A nanobody against universal stress protein F, mutant by mutant

The target is universal stress protein F from Enterobacterales: MSKKILVPVDISEPELAQQVIPHVEGYAKQDDATIHFLAVIPDYTYFSAYGLGYTSIAPDAGEREAAAMGSLSEIIMKFSLPEDRVEKHVLSGTPKDHILQLAEDIDADVIILASHRPSMSTYLLGSNAAAVVRHAKCSVLVVR

The starting nanobody is: EVQLVESGGGLVQAGGSLRLSCVASGITDYIPLMAWYRQPPGNERDWVATILIVLPFYADSVKGRFTVSRDNAKNTLYLQMNSLEPEDTATYYCWDGDNNIWGQGTLVTVSS

The two are predicted to dock like this:
């Protein structure tokens, strides 16, 4: 029975991921776990649905997702993990909602979050992390 | 209320450089989507550059010459414009895509 670990990544703070490396690598070695990395970017289409007339905003969704996947992949390279133990996810929308939904969809055993003091300069942290801790149906490990 | 104020526009000779700033005030949360647009005289507003979180994106016409960046501690979006050409003459607007707020614009004139 392999464990499934969800690791949300804040692409605005790539150095923050280094804090979780020992824990994530430990699960991969000791529990033969599959590691699901997730980056969440804003949903541009959602803003257009309010009839605001900004459909000409470039770049298109595919380009945004590809750039985010590239950034996520660079961060994942800091981890010493077998490729067959890594799943990469880029989703568009609200970070807390996608983190919680993906955790349920994969039946995650643990969500591992890196955390600094909350700051207005970081995208993922703050209210998203608090919501994940509050509402997750699995264990949440917050590494400081 | 979020308000955006652009600055840094002016008259510059072709081949020159300018740095535009857009200061956001009234912010309560991180703004994940911000962009620069420009409106050449007598034309429609065209996309120039977007920053999504930290990911920069550029229109083909400005790639390699323009750099978008942000300083969240100062709530400021920047556009570094190098190797300016007369075709870059326009009013440049800052846009907060999360709140759908536009700045007043700053005029850039590139002379031959």

The site combines target loop residues (Ile11, Ser12, Pro42, Tyr44, Ile57 to Pro59, Ser121 to Tyr123), strand residue Ile41 and a helical face including Arg64, Ala67 and Ala68. Numbering runs sequentially along each chain, with no antibody scheme. All structures and effects here come from computational prediction, and none is confirmed by experiment. Each mutant is made from and compared with the template, meaning the best design so far.

The p.Tyr30His change in CDR1 is predicted to be neutral for binding. Tyr30 lies against target Ser121, Thr122 and Tyr123, whereas the smaller histidine finds no stable partner. Binder Pro32 also loses target Pro42, and binder Ile53 loses target Ile11. The contacts do not explain why this costs so little. The template stays.

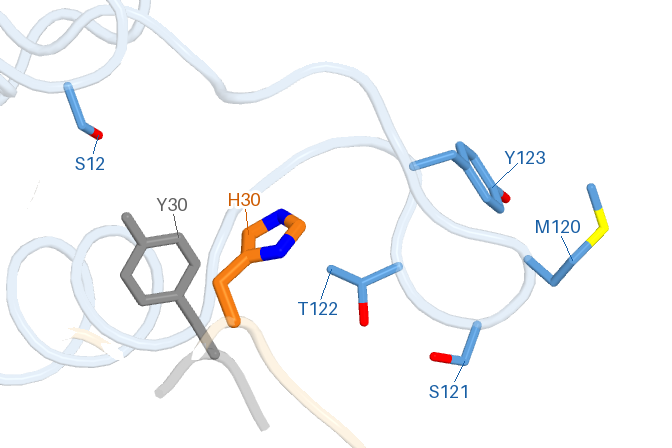
The p.Tyr30His site near target Ser121, Thr122 and Tyr123, with the old side chain gray, the new one orange and target residues blue. Only one of the repeated predictions is pictured each time, with dashes for its possible hydrogen bonds; a bond that most other predictions lack is treated as absent in the text.

Introducing p.Leu52Tyr, p.Trp95Ile and p.Asp98Ile leaves predicted affinity about unchanged. In CDR2, Tyr52 keeps the leucine's contacts with target Pro42 and Arg64, adds Ile41 and hydrogen bonds to the Pro42 backbone. In CDR3, Ile95 gives up the tryptophan's contact with target Ile57, while Ile98 settles against target Tyr44. Gains and losses may cancel, and none of these changes is kept.

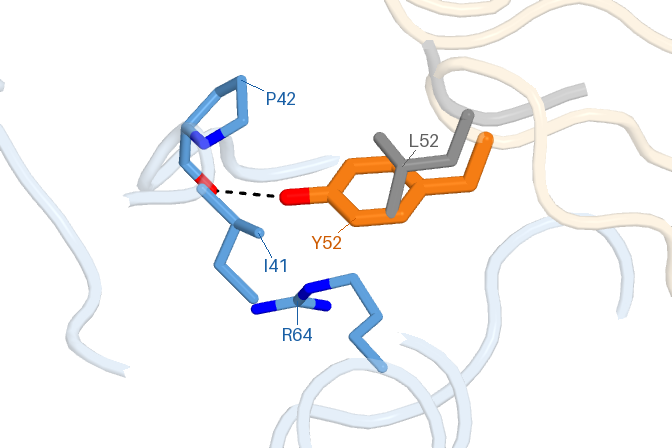
The p.Leu52Tyr site beside target Ile41, Pro42 and Arg64.

Together, p.Leu52Gly, p.Leu55Lys and p.Phe57Leu greatly weaken predicted binding, and the nanobody cannot be placed reliably. In the template, these CDR2 residues cover target Pro42 and Arg64 (Leu52), Ile11, Ala67 and Ala68 (Leu55), and Pro59 and Ala67 (Phe57). Removing hydrophobic bulk while adding a charge probably undermines that patch, though no single change can be blamed.

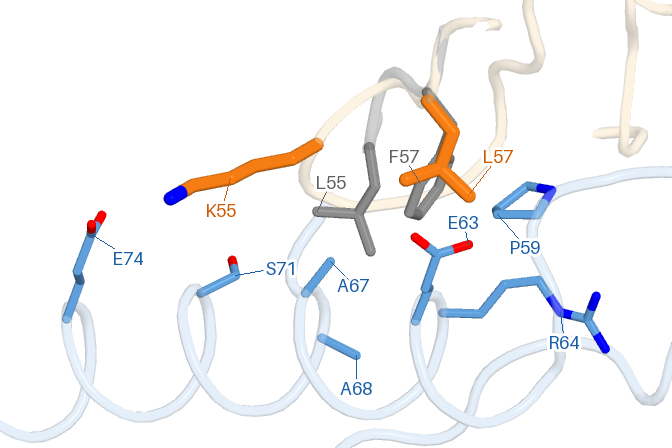
The p.Phe57Leu and p.Leu55Lys changes laid onto the template's pose, near target Pro59, Ala67 and Ala68.

Given p.Asp29Trp, p.Pro32Tyr and p.Ile53Leu, the binder is expected to bind better. In CDR1, Trp29 has no lasting target contact, and Tyr32 meets target Pro42 and Tyr123 just as the proline does. In CDR2, Leu53 keeps target Ile11, Pro42 and Tyr123 but lets go of Ser12 and Ile41. Binder Leu33 picks up target Ile57. The contacts offer no clear source for the gain. This mutant becomes the template.

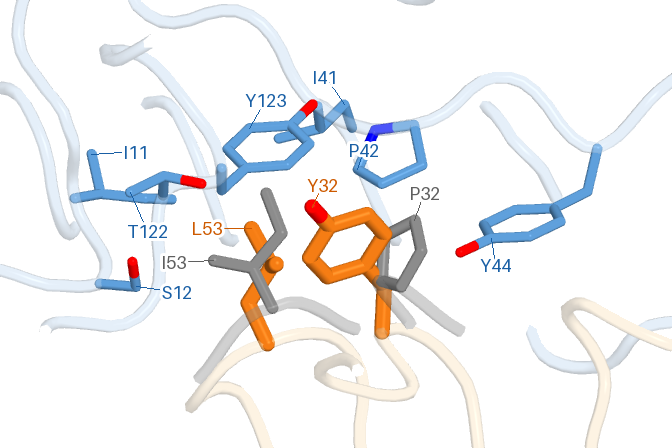
The p.Ile53Leu and p.Pro32Tyr sites with target Ile11, Pro42 and Tyr123.

Introduced into this template, p.Gly97Gln in CDR3 is a predicted setback. Gly97 only grazes target Tyr44, and glutamine rests against it. Framework Trp47 gains target Ile57, but binder Leu33 loses it, and binder Thr50 loses its hydrogen bond to the backbone of target Ala58. The long polar side chain may reach Tyr44 at the expense of the surrounding fit.

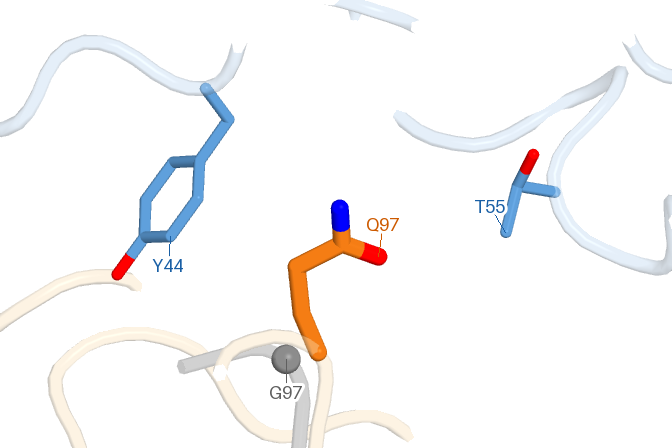
The p.Gly97Gln site near target Tyr44 and Thr55.

The p.Thr50Ser change in CDR2 comes out neutral for predicted binding. Thr50 bonds to the target Ala58 backbone and leans on Pro59, while serine, a methyl group smaller, merely brushes Pro59. Binder Leu33 again loses target Ile57. These interactions therefore look dispensable here, and losing them probably does not explain the glutamine result by itself. The template keeps threonine.

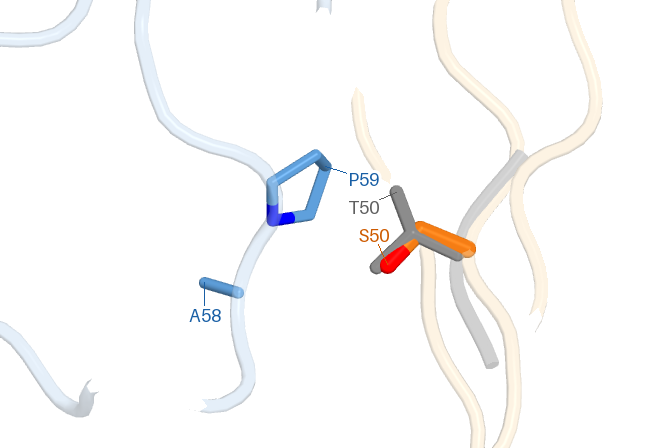
The p.Thr50Ser site beside target Ala58 and Pro59.

Introducing p.Gly97Ala increases predicted affinity. The added methyl group turns glycine's glancing approach to target Tyr44 into a real contact, and nothing is lost elsewhere. Since glutamine also reaches this ring yet does worse, the position seems to suit a small nonpolar group. Alanine may also steady the loop, being less flexible than glycine. Ala97 joins the template.

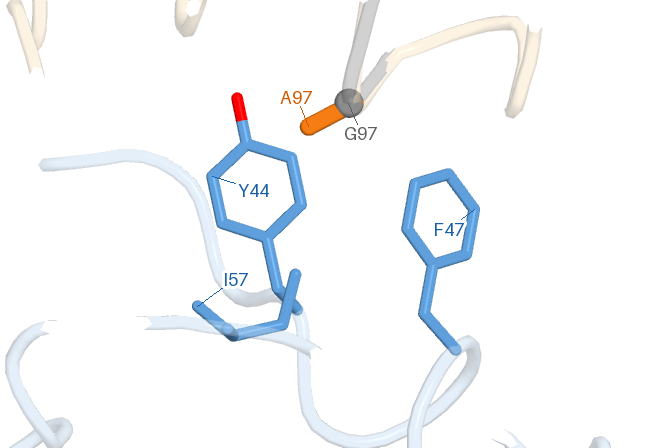
The p.Gly97Ala site with target Tyr44, Phe47 and Ile57.

On its own, p.Leu55Arg sharply weakens predicted binding. Leu55 sits on target Ala67 and Ala68. Arginine keeps Ala67 and forms a salt bridge with target Glu74, but the pose shifts, and binder Trp47, Leu52 and Val54 lose target Pro59, Pro42 and Ser12, respectively. An ion pair apparently cannot make up for a poorer fit on this nonpolar stretch of helix.

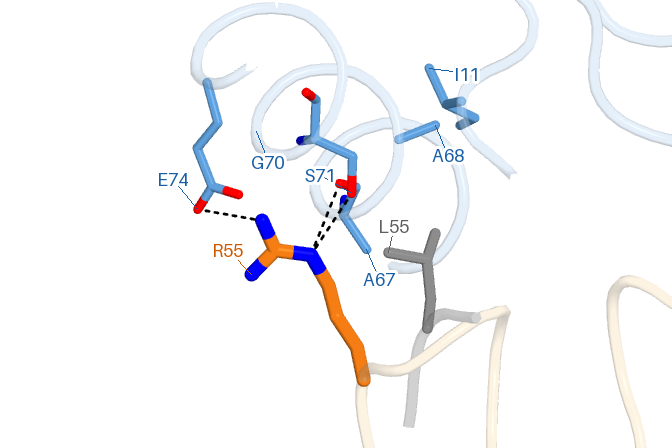
The p.Leu55Arg site near target Ala67, Ala68 and Glu74.

With p.Trp29Thr, p.Leu52Asp and p.Leu53Asn, the binder is expected to bind far worse, and no dependable complex emerges. Trp29 only skims target Ser121 in the template, but binder Leu52 touches target Pro42 and Arg64, and Leu53 touches target Ile11. Making both leucines polar is the plausible cause, since polar groups are costly to bury, although the changes are not separated.

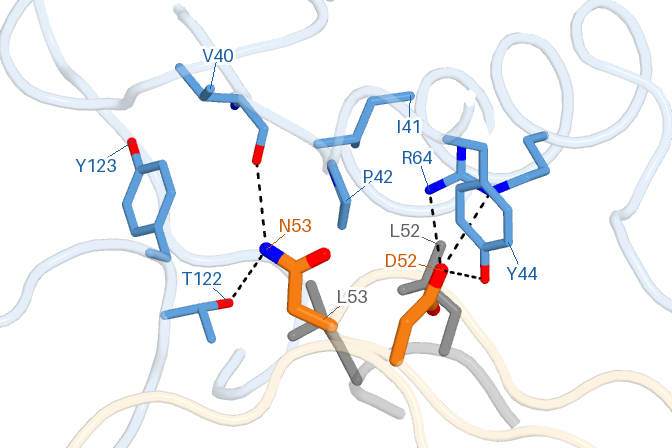
The p.Leu53Asn and p.Leu52Asp sites near target Pro42, Arg64 and Tyr123.

For this binder, p.Phe57Met is a large predicted setback. The phenylalanine ring spans target Pro59, Arg64 and Ala67, while methionine holds only Pro59. Hydrophobicity alone seems insufficient: a flexible chain does not replace a broad, flat ring bridging the target's loop and helix.

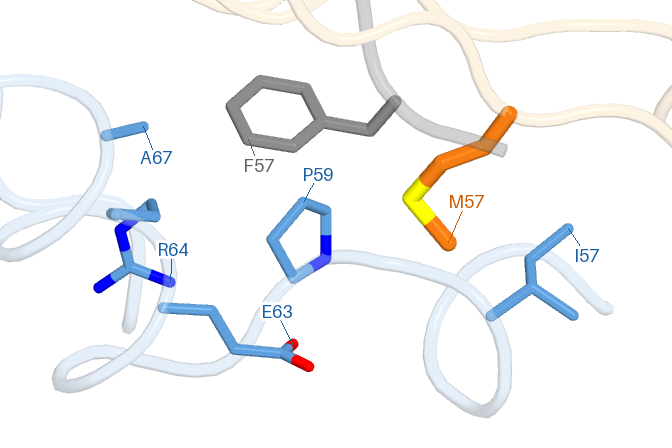
The p.Phe57Met site with target Pro59, Arg64 and Ala67.

The p.Phe57Ser change is predicted to hurt binding severely. With a small polar residue replacing the ring over target Pro59, Arg64 and Ala67, the model finds no convincing binding arrangement. Together with the methionine result, this points to Phe57 as an anchor, and the template retains it.

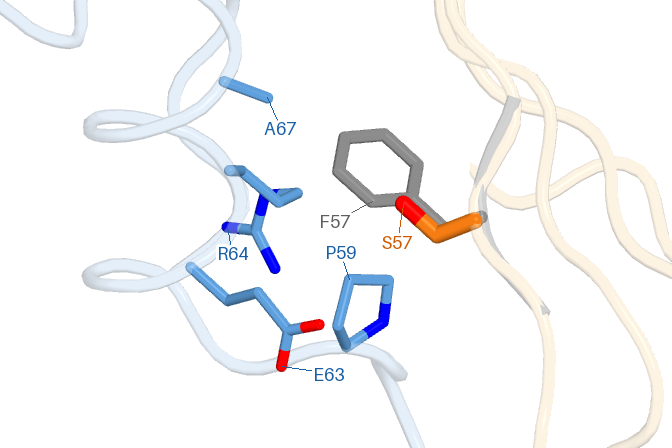
The p.Phe57Ser change laid onto the template's pose, near target Pro59, Arg64 and Ala67.

Introducing p.Trp29Asp, p.Tyr32Pro and p.Leu55Ile raises predicted affinity. The first two restore starting residues: Asp29 makes no regular contact, and Pro32 meets target Pro42 and Tyr123 as tyrosine does. Ile55 keeps target Ala67 and trades Ala68 for Ile11, while binder Tyr30 gains target Thr122. Isoleucine's branching may suit this spot, but the reversions could contribute too. All three changes enter the template.

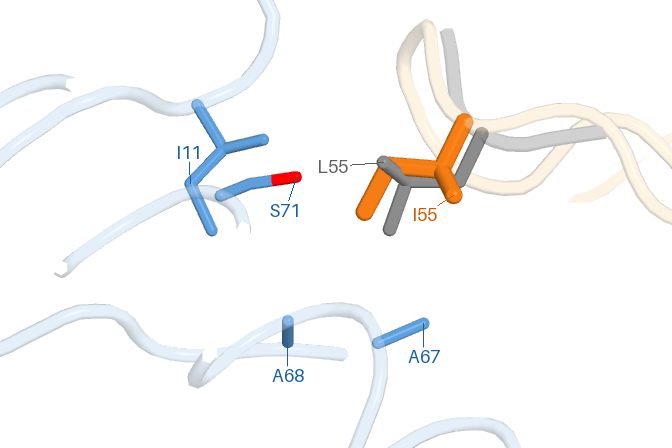
The p.Leu55Ile site with target Ile11, Ala67 and Ala68.

Combined, p.Pro32Thr, p.Phe57Met and p.Asp98Ser strongly weaken predicted binding, leaving the pose uncertain. In the template, Pro32 lies on target Pro42 and Tyr123, Phe57 covers target Pro59, Glu63, Arg64 and Ala67, and Asp98 hydrogen bonds to target Tyr44. Methionine at 57 is very damaging alone in the previous template, so this says little about the other two changes.

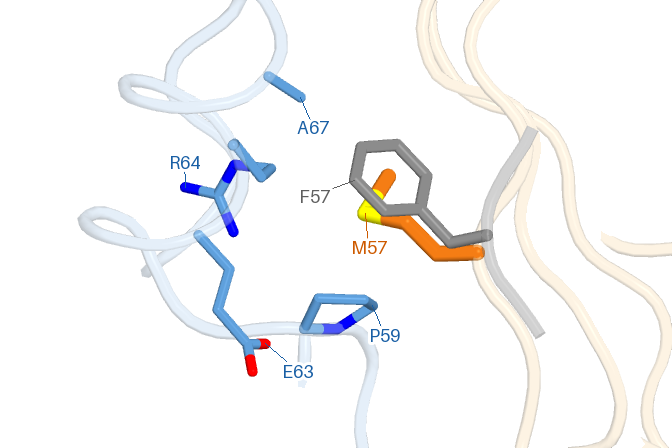
The p.Phe57Met site near target Pro59, Glu63, Arg64 and Ala67.

If the binder is given p.Tyr30Thr, it is predicted to bind worse. Tyr30 now rests on target Ser12, Thr122 and Tyr123, whereas the short threonine makes only faint contact along target Met120 to Tyr123. Lost reach may be the reason. However, histidine also loses contacts here and is neutral in the starting design, so either a ring helps in some other way or the background matters.

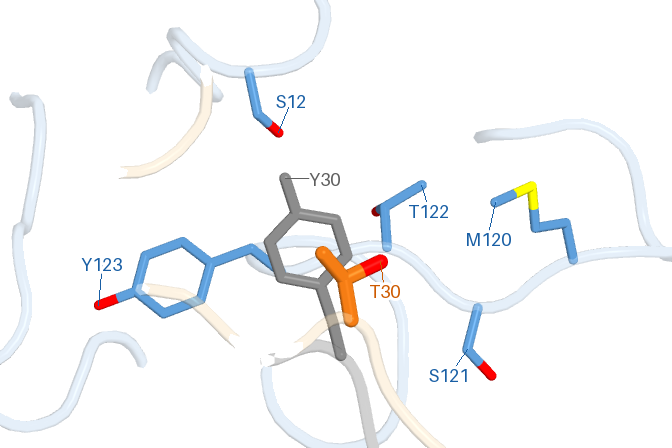
The p.Tyr30Thr site with target Ser12 and Met120 to Tyr123.

Together, p.Tyr30Pro, p.Leu53Ile and p.Ala97Arg are a major predicted setback, with no trustworthy pose. They disturb the contacts of Tyr30 and Leu53 around target Ser12 and Tyr123, and of Ala97 with target Tyr44. The starting design accommodates Ile53, so suspicion falls more on proline constraining CDR1 or on a long, charged residue at 97.

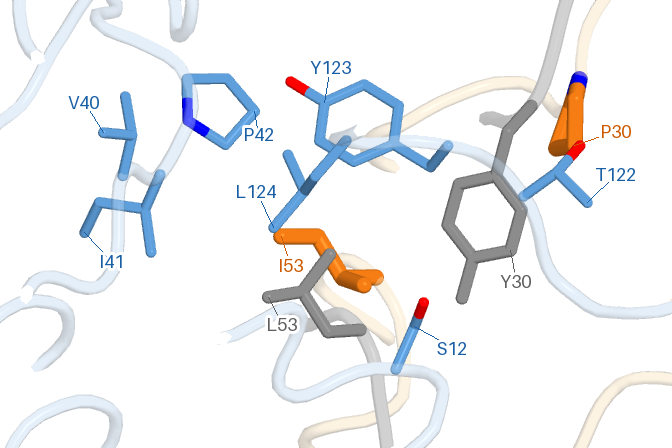
The p.Leu53Ile and p.Tyr30Pro sites near target Ser12, Thr122 and Tyr123.

The p.Pro32Met, p.Leu53Ser and p.Ile55Ser changes are predicted to hurt binding badly. Met32 preserves the contacts with target Pro42 and Tyr123. Ser53 stays on target Ile11 and hydrogen bonds to its backbone but loses Ser12 and Tyr123. Ser55 swaps target Ile11 and Ala67 for a hydrogen bond to Ser71. Binder Trp47, Leu52 and Val54 lose contacts too. As with Arg55, new polar interactions seem a poor exchange for hydrophobic fit.

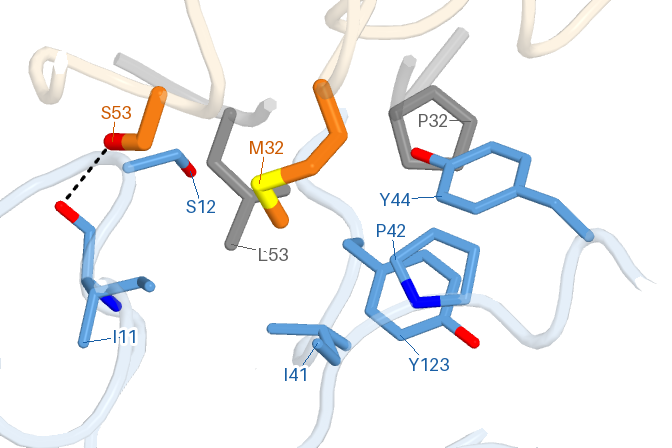
The p.Pro32Met and p.Leu53Ser sites with target Ile11, Pro42 and Tyr123.

Introducing p.Leu33Asn, p.Thr50Val and p.Asn100Glu greatly lowers predicted affinity, and the binder's placement becomes unreliable. In the template, CDR1's Leu33 lies against target Tyr44, Thr50 bonds to the target Ala58 backbone, and CDR3's Asn100 has no consistent partner. Valine cannot make that side-chain bond, but Ser50 manages without it. A polar residue at 33 is one candidate cause, not tested alone.

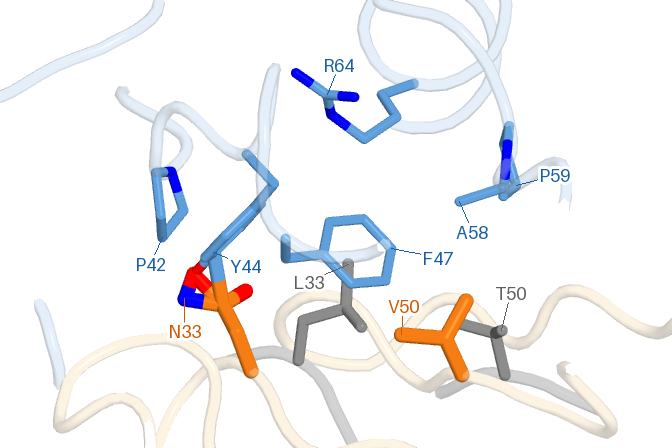
The p.Leu33Asn and p.Thr50Val sites near target Tyr44, Ala58 and Pro59.

As a set, p.Tyr30Met, p.Val54Tyr and p.Phe57Val weaken predicted binding drastically and give no credible complex. They remove the Tyr30 ring from target Thr122 and Tyr123, put a bulky residue where Val54 meets target Ile11 and Ser12, and shrink the anchor over target Pro59 and Arg64. Losing Phe57 could be enough, so the other changes cannot be judged.

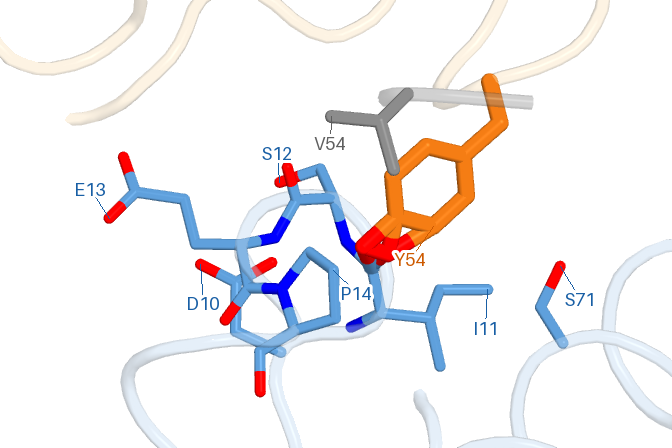
The p.Val54Tyr site near target Ile11, Ser12 and Glu13.

The best design overall is the template carrying p.Ile53Leu, p.Leu55Ile and p.Gly97Ala relative to the start: EVQLVESGGGLVQAGGSLRLSCVASGITDYIPLMAWYRQPPGNERDWVATILLVIPFYADSVKGRFTVSRDNAKNTLYLQMNSLEPEDTATYYCWDADNNIWGQGTLVTVSS

It is predicted to bind far better than the starting nanobody, and its interface is modelled with confidence. Of the three changes, only Ala97 is tested in isolation.

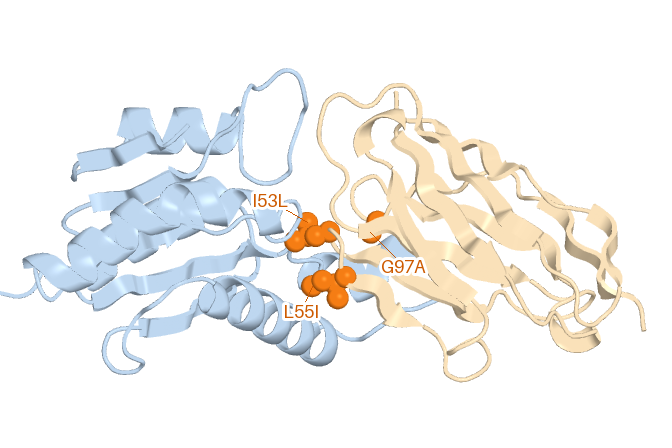
The final complex, with the target pale blue, the binder pale orange and side chains that differ from the start as orange spheres.

For this target, the predictions favor a hydrophobic CDR2. The clearest requirement is binder Phe57, whose ring covers target Pro59, Glu63, Arg64 and Ala67. Position 55 suits isoleucine or leucine against target Ala67. Binder Leu52 on target Ile41, Pro42 and Arg64, and Leu53 and Val54 on target Ile11 and Ser12, complete the patch, though their evidence comes from combined changes.

Around that core, the predictions favor a small nonpolar residue at binder position 97 against target Tyr44, which binder Leu33 and Asp98 also contact, and tyrosine over threonine at 30 against target Thr122 and Tyr123. Binder positions 29, 32 and 50 appear more forgiving. They disfavor replacing the ring at 57, placing a long polar side chain at 97, and putting charged or small polar residues at 52, 53 or 55, even when these bring a new salt bridge or hydrogen bond.